Designing a minibinder against ribosomal protein bS16

Target, small ribosomal subunit protein bS16 from the Parcubacteria group: MLAIRLSRFGKKNRPVYRLIVSDKTKDPKATYIESLGLYDPREGAKVTNLKEERLKYWIEKGAQLSATVNNLLVGQGALQGEKVKKVKVKKSEEKKEEPKPKEEKKPEPEKAS

Starting binder, 77 residues: QLYKRFSKKDYEIYIQTKNNLREMFEEFIDYAPEDRDYFERNYRIAKRRFEKVKSVEEARKVMSESIDKVYDFLENQ

Backbone model:
Amino acid sequence: MLAIRLSRFGKKNRPVYRLIVSDKTKDPKATYIESLGLYDPREGAKVTNLKEERLKYWIEKGAQLSATVNNLLVGQGALQGEKVKKVKVKKSEEKKEEPKPKEEKKPEPEKAS
Amino acid sequence: QLYKRFSKKDYEIYIQTKNNLREMFEEFIDYAPEDRDYFERNYRIAKRRFEKVKSVEEARKVMSESIDKVYDFLENQ
């Protein structure tokens, strides 16, 4: 299963990201298939050195794009489509899922009857 | 010839991985020119290893190990 995602690297407090194709089912050390470009947040919201032909090829092969990658590429015009909302979950809001979120229905139908 | 050692698909992947390795190290140098000697040395080591691989899996392993080593180096700066 193929994914197109950002891989963070850089010195502390100087992050930069590489757009990569990787195999989700393999060890990250063994899954670096191809680099498609570079994203430096300090240079703006744009992937530079983008290999558009290789991007298209991997998308056609069924590679899944992360929401961040999709939004970057759509925003710079390299990918057609709509930006995708990223779900950010605050810990206080999703703590609601406590021990019994889905079996919340009935505690026990059979009481001491 | 390399093409005869790999299937057609694997040869394409091998060549793309090799180009990718070179490009990633060029991008490292652009990112942190102050560490150019480190990047160049590690690229030469990786390139030599890459020339000896017998499969696409080995090629990707060489790339992954070489890049992760550099990532770790940068993180510890």
């Amino acid at each position: 299963m193929l994914a197109i995602r950002l891989s963070r690297f850089g010195k502390k407090n100087r992050p930069v990201y590489r757009l990569i194709v990787s195999d989700k089912t393999k060890d990250p050390k063994a899954t670096y298939i191809e680099s498609l470009g570079l994203y430096d947040p300090r240079e703006g919201a744009k992937v530079t050195n983008l290999k558009e032909e290789r991007l298209k090829y991997w998308i056609e092969k069924g590679a899944q794009l992360s929401a961040t990658v999709n939004n970057l590429l759509v925003g710079q015009g390299a990918l057609q489509g709509e930006k995708v909302k990223k779900v950010k979950v605050k810990k206080s809001e999703e703590k609601k899922e406590e021990p019994k979120p889905k079996e919340e229905k009935k505690p026990e139908p059979e009481k001491a009857s | 010839q390399l093409y005869k050692r790999f299937s057609k698909k694997d040869y394409e992947i091998y060549i793309q991985t090799k180009n990718n390795l070179r490009e990633m190290f060029e991008e490292f140098i652009d990112y942190a020119p102050e560490d150019r000697d480190y990047f160049e040395r590690n690229y030469r080591i990786a390139k030599r290893r890459f020339e000896k691989v017998k499969s696409v899996e080995e090629a990707r392993k060489v790339m992954s190990e070489s890049i992760d080593k550099v990532y770790d180096f940068l993180e510890n700066q």

The site spans several strands and loops of the target. It is rich in basic residues, including Lys11, Arg14, Arg18 and Lys51, and offers nonpolar surface at Phe9, Val16, Tyr32, Ile33 and Leu38. The binder meets it with helices 1 and 3 and neighboring loop residues. All structures and outcomes here are computed rather than measured, with each edit judged by how a predicted interface responds.

1. The first variant changes binder leucine 74 to isoleucine. In helix 3, Leu74 rests against target Phe9, Gly10 and Lys11. With this edit, the complex is predicted to be far less stable, and the starting design stays. No reliable pose emerges. Isoleucine branches closer to the backbone than leucine, which may spoil the fit against this loop.

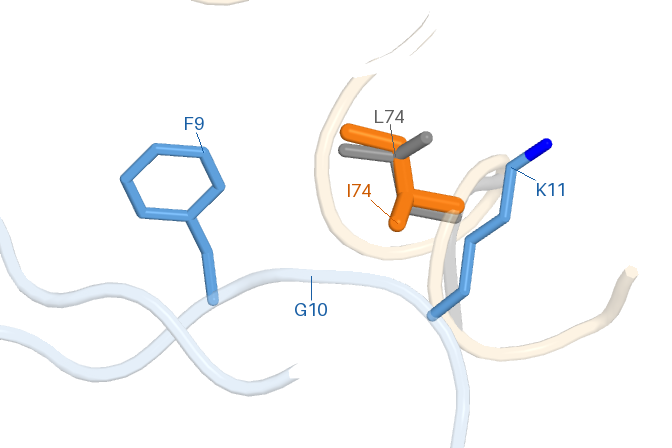
Leucine 74 to isoleucine, laid onto the earlier pose by target Phe9, Gly10 and Lys11, with the old side chain gray, the new one orange and target residues blue. Throughout, dashed lines are the polar contacts of just the one model drawn; some don't hold up in repeat predictions, and the text doesn't count them.

2. Next is binder serine 64 to leucine, in helix 3, where the serine lies against target Tyr32. The edit impairs predicted binding and is dropped. The variant's placement is uncertain, but the larger side chain may crowd the tyrosine.

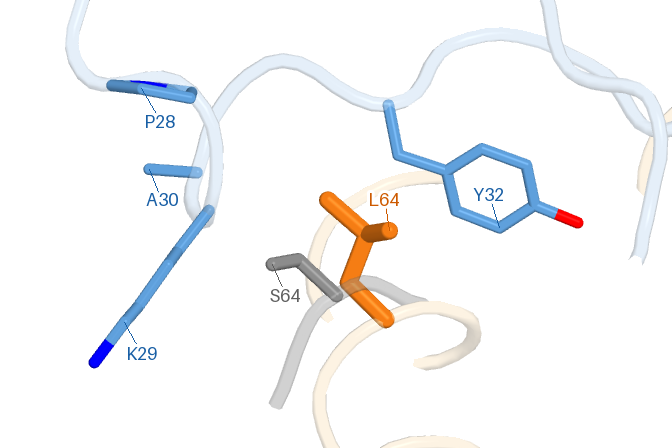
Serine 64 to leucine, with target Pro28, Lys29, Ala30 and Tyr32.

3. Three binder edits come together: asparagine 20 to glutamine, tyrosine 31 to histidine and arginine 60 to methionine. In helix 1, Asn20 contacts target Glu34 and Ser35, hydrogen bonding to the latter's backbone. Tyr31 covers target Gly10, Arg14 and Val16 and hydrogen bonds to the backbone of Lys11 and Arg14. Arg60, in helix 3, touches target Ile33. When this variant is modeled, the complex is strongly destabilized, so none of the edits is kept. There is no dependable pose, and the loss cannot be assigned to one edit.

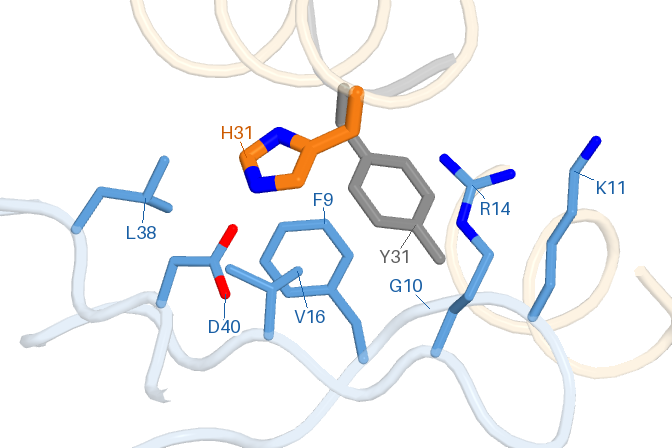
Tyrosine 31 to histidine, laid onto the earlier pose near target Phe9, Lys11, Arg14 and Val16.

4. Binder tyrosine 31 to glutamine alters that same contact with target Gly10, Lys11, Arg14 and Val16 on its own. The prediction reads as a large loss in affinity, and Tyr31 stays. The model finds no convincing pose. Glutamine can hydrogen bond, but it probably cannot match the tyrosine's reach and broad packing surface, and histidine would fall short too.

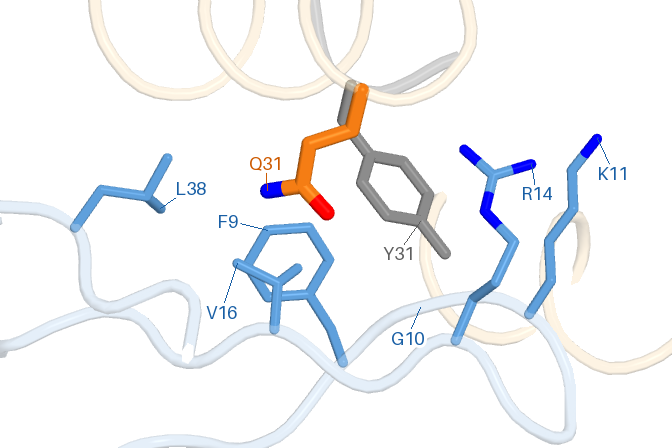
Tyrosine 31 to glutamine, laid onto the earlier pose near target Gly10, Lys11, Arg14 and Val16.

5. Binder alanine 32 to asparagine alters a loop residue that only grazes target Lys11 and Arg14. Of the two designs, the best so far is predicted to bind much better, and it remains. The variant has no settled pose, and such slight contacts do not explain the loss. Asparagine may disturb the turn just after Tyr31.

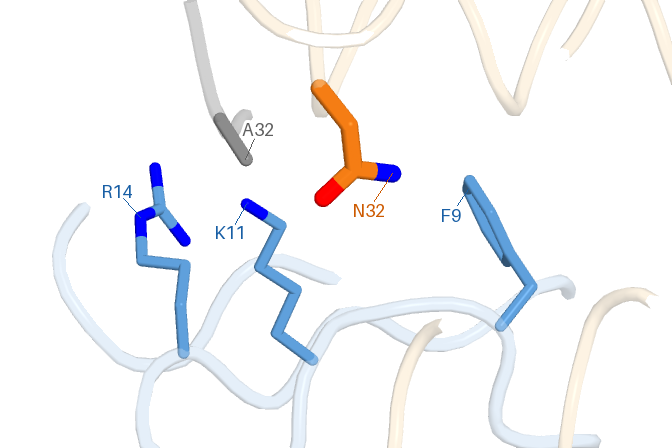
Alanine 32 to asparagine, with target Phe9, Lys11 and Arg14.

6. This variant combines binder glutamine 16 to lysine, glutamate 27 to arginine and tyrosine 71 to histidine. In helix 1, Gln16 touches target Arg54, while Glu27 forms a salt bridge with target Arg18, hydrogen bonds to Asn49 and contacts Leu38. Tyr71, in helix 3, lies against target Phe9 and Tyr32 and hydrogen bonds to Arg18. With all three edits, the complex is expected to be much less stable, so they are discarded. No trustworthy pose results. Placing positive charges beside two target arginines is a plausible cause, though no edit is isolated.

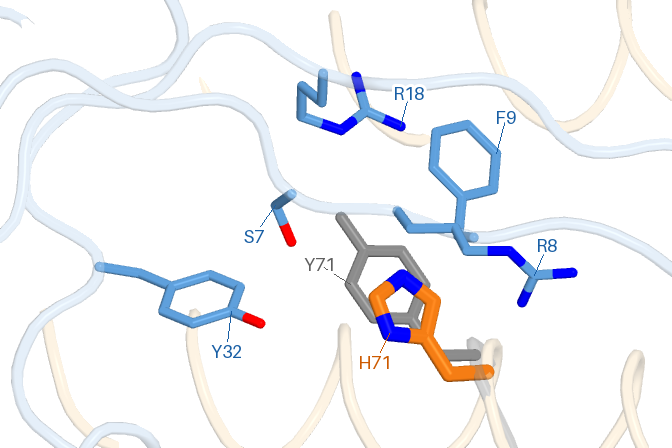
Tyrosine 71 to histidine, laid onto the earlier pose near target Phe9, Arg18 and Tyr32.

7. Binder isoleucine 67 to arginine replaces a helix 3 residue that leans on target Tyr32. The edit improves predicted binding, and this variant becomes the best design so far. Arg67 hydrogen bonds to target Thr31. Binder Asn20 gains a hydrogen bond to the backbone of target Ile33 and binder Tyr31 adds packing with Lys11, while binder Met24 loses its packing with Arg18. A long side chain with a polar tip seems to suit this target loop, where it can reach hydrogen bond acceptors.

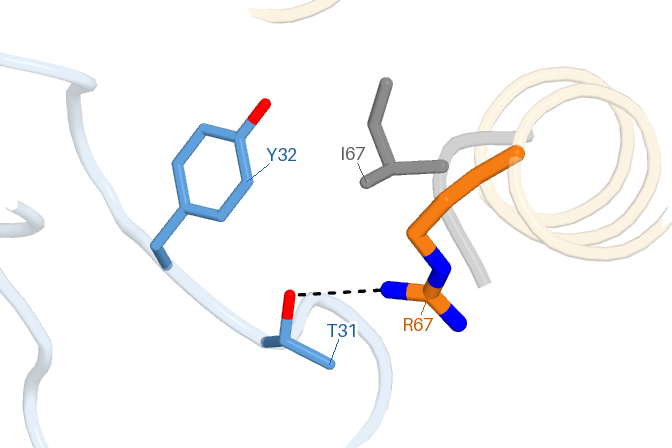
Isoleucine 67 to arginine, with target Thr31 and Tyr32.

8. Building on Arg67, we take binder glutamate 27 to tryptophan. Here Glu27 pairs with target Arg18, hydrogen bonds to Ser35 and touches Leu38. In the model, the complex is greatly destabilized, and the edit is set aside. The variant cannot be placed with confidence. Tryptophan removes the negative charge and adds bulk, and either could matter.

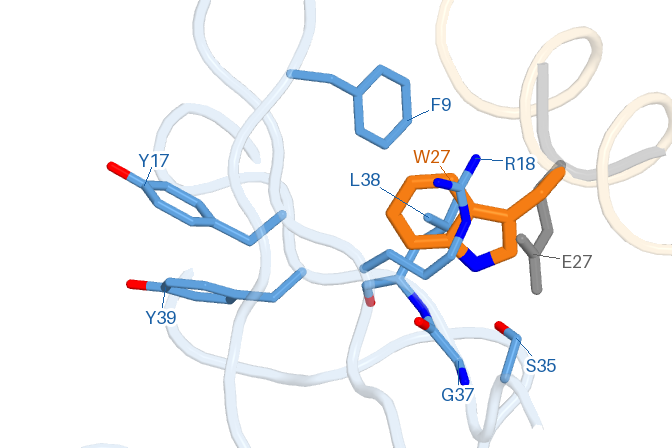
Glutamate 27 to tryptophan, laid onto the earlier pose near target Arg18, Ser35 and Leu38.

9. Binder glutamate 27 to methionine puts a slimmer, flexible side chain at the same contact with target Arg18, Ser35 and Leu38. The prediction points to a large drop in affinity, so Glu27 stays. Again no firm pose appears. Bulk alone now seems an unlikely explanation, since what arginine, tryptophan and methionine all lack is a carboxylate to pair with Arg18.

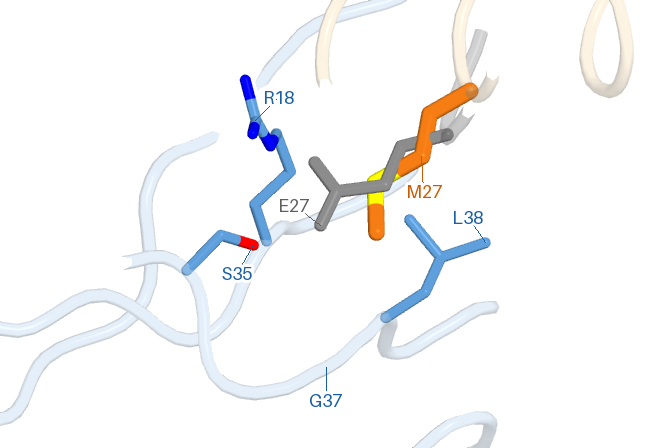
Glutamate 27 to methionine, with target Arg18, Ser35, Gly37 and Leu38.

10. Binder glutamate 75 to tyrosine changes a helix 3 residue that only brushes target Gly10 and Lys12. Between this variant and the best design so far, the better predicted binder is the variant, which is carried forward. Tyr75 packs against target Lys12. An aromatic ring can lie along a lysine's hydrocarbon chain, which may contribute, although the gain could also come from removing the glutamate.

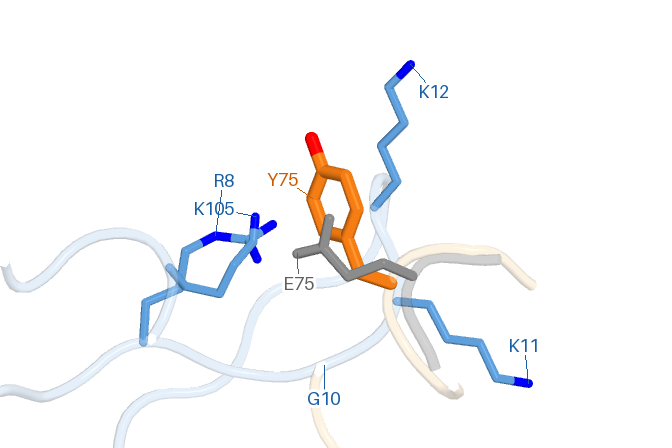
Glutamate 75 to tyrosine, with the old binder laid onto the new pose near target Arg8, Gly10, Lys11 and Lys12.

11. Binder phenylalanine 28 to tryptophan enlarges the helix 1 ring that meets target Phe9. With this edit, the complex is predicted to be less stable, and Phe28 is retained. Trp28 still touches Phe9 and adds a hydrogen bond to its backbone, but binder Tyr71 loses its bond to target Arg18. The larger ring may disturb its neighbors, and an added hydrogen bond does not guarantee a gain.

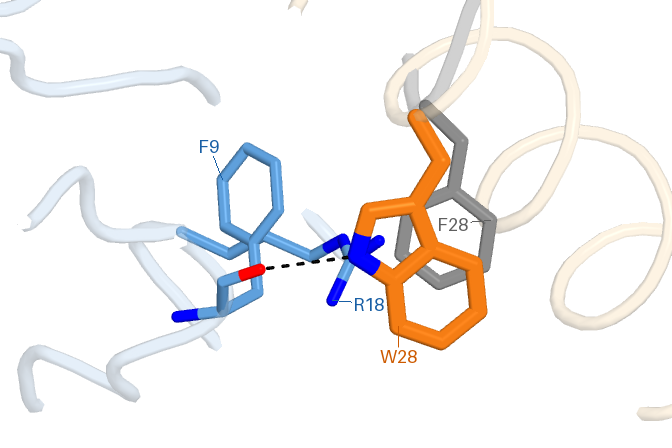
Phenylalanine 28 to tryptophan, with target Phe9 and Arg18.

12. Binder glutamate 23 to arginine reverses a helix 1 charge that forms a salt bridge with target Lys51. The edit sharply impairs predicted binding and is not kept. Arg23 merely lies against Lys51. Binder Asp30 gains a hydrogen bond to target Asn49, but binder Asn20 loses both its packing with target Tyr32 and its bond to that residue's backbone. Trading attraction for repulsion probably unsettles this part of the helix.

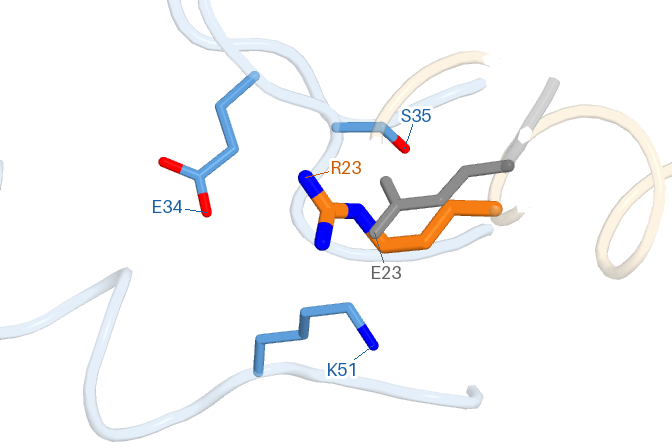
Glutamate 23 to arginine, with target Glu34, Ser35 and Lys51.

13. This variant makes three binder edits: tyrosine 3 to histidine, phenylalanine 6 to valine and tyrosine 71 to aspartate. The first two are loop positions with no lasting target contact, while Tyr71 touches target Phe9 and hydrogen bonds to Arg18. When the set is modeled, the complex is stabilized, and all three are carried forward. His3 and Val6 make no steady contact either, Asp71 only skims Phe9, and binder Arg67 gains a hydrogen bond to the backbone of target Lys29. Added negative charge may suit this basic surface, but no salt bridge from Asp71 appears, and no single edit can take the credit.

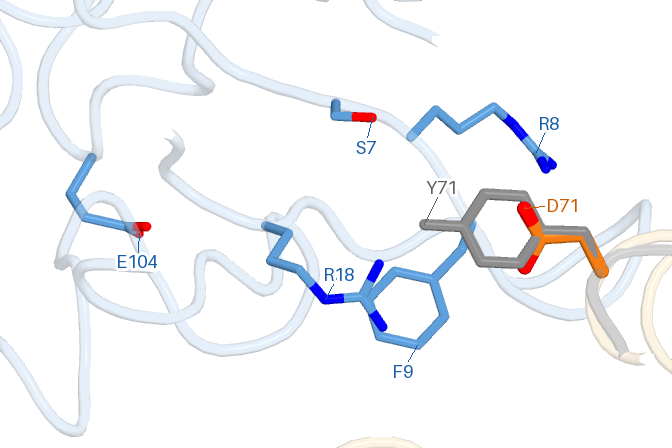
Tyrosine 71 to aspartate, with target Arg8, Phe9 and Arg18.

14. Binder methionine 24 to glutamine alters a helix 1 residue now in only faint contact with target Arg18 and Tyr32. The predicted result is a large loss in affinity, so Met24 stays. Gln24 holds no steady contact, and the pose shifts. The salt bridge from binder Glu27 to Arg18 breaks, and binder Arg67 ends up against that like-charged target residue. Binder Asn20 trades its contacts with target Tyr32 and Ile33 for a hydrogen bond to Lys51. Methionine may therefore support the packing that positions its neighbors.

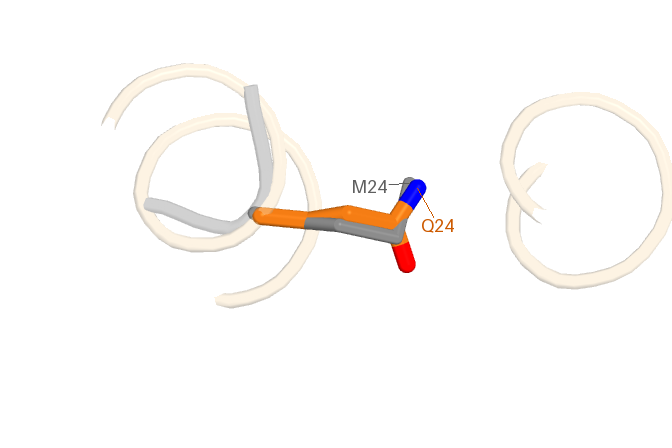
Methionine 24 to glutamine, with the old binder laid onto the new pose and no target residue near enough to draw.

15. Binder tyrosine 75 to lysine replaces a ring that now rests on target Arg8 and Lys12. Neither design is clearly the better predicted binder, so Tyr75 is kept. Lys75 hardly reaches target Gly10 and Lys12. Binder Tyr31 gains a backbone hydrogen bond and binder Glu34 a salt bridge, both with target Arg14, while binder Arg60 and Arg67 lose contacts with target Thr31 and Lys29, respectively. These changes may offset one another. The ring appears dispensable here, so packing alone may not explain its earlier advantage over glutamate.

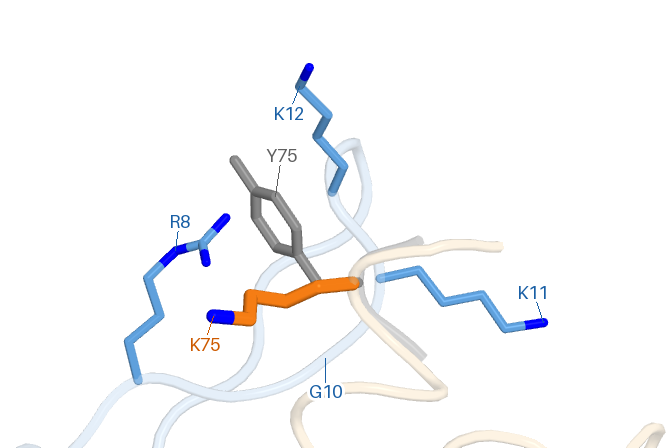
Tyrosine 75 to lysine, with target Arg8, Gly10, Lys11 and Lys12.

16. Binder leucine 74 to tyrosine changes the residue lying against target Gly10 and Lys11. With this edit, the complex is expected to be far less stable, and Leu74 stays. Tyr74 touches the same two residues, so the contacts do not explain the loss. Taken with the isoleucine variant, the result suggests that leucine's particular shape matters.

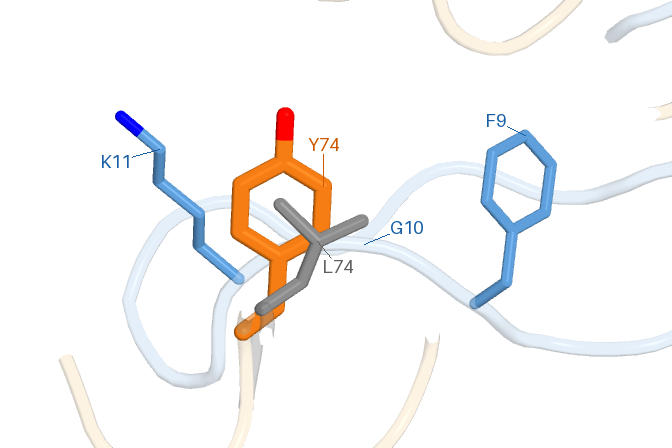
Leucine 74 to tyrosine, with target Phe9, Gly10 and Lys11.

The best design overall is variant 13, which differs from the start at His3, Val6, Arg67, Asp71 and Tyr75. It is predicted to bind far better than the starting design, with a confidently modeled interface.

Final binder: QLHKRVSKKDYEIYIQTKNNLREMFEEFIDYAPEDRDYFERNYRIAKRRFEKVKSVEEARKVMSESRDKVDDFLYNQ

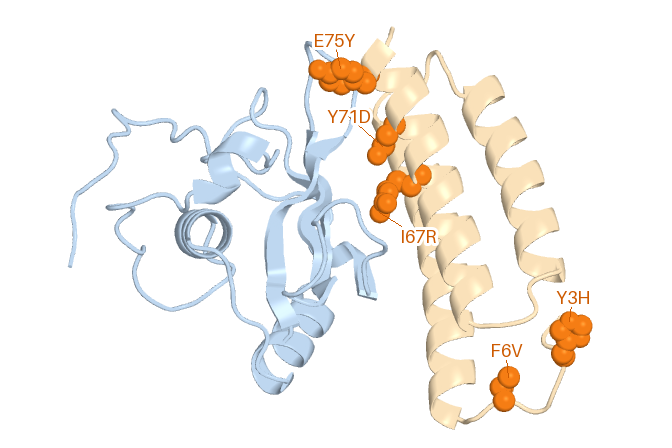
The final complex, with the target pale blue, the binder pale orange and side chains that differ from the start as orange spheres.

For this target, the predictions favor acidic binder residues at 23 and 27, paired with target Lys51 and Arg18. Around target Phe9, Gly10 and Lys11, they favor closely fitted side chains: phenylalanine at binder position 28, leucine at 74, and a tyrosine at 31 that both packs and hydrogen bonds to the target backbone. They also favor arginine at binder position 67, which in the final model reaches the backbone of target Lys29 and Ala30. Binder Asn20 bonds to the backbone of target Tyr32 and Ile33, though it is never edited alone. There is more freedom at binder position 75, where tyrosine and lysine fare about equally, and position 71 can do without its ring, at least alongside His3 and Val6.

The predictions disfavor removing or reversing the charge at 27, reversing it at 23, enlarging binder residues 28 or 64, and reshaping 31 or 74. They also disfavor the polar replacements tried for binder Met24 and Ala32, which appear to matter despite touching the target so little.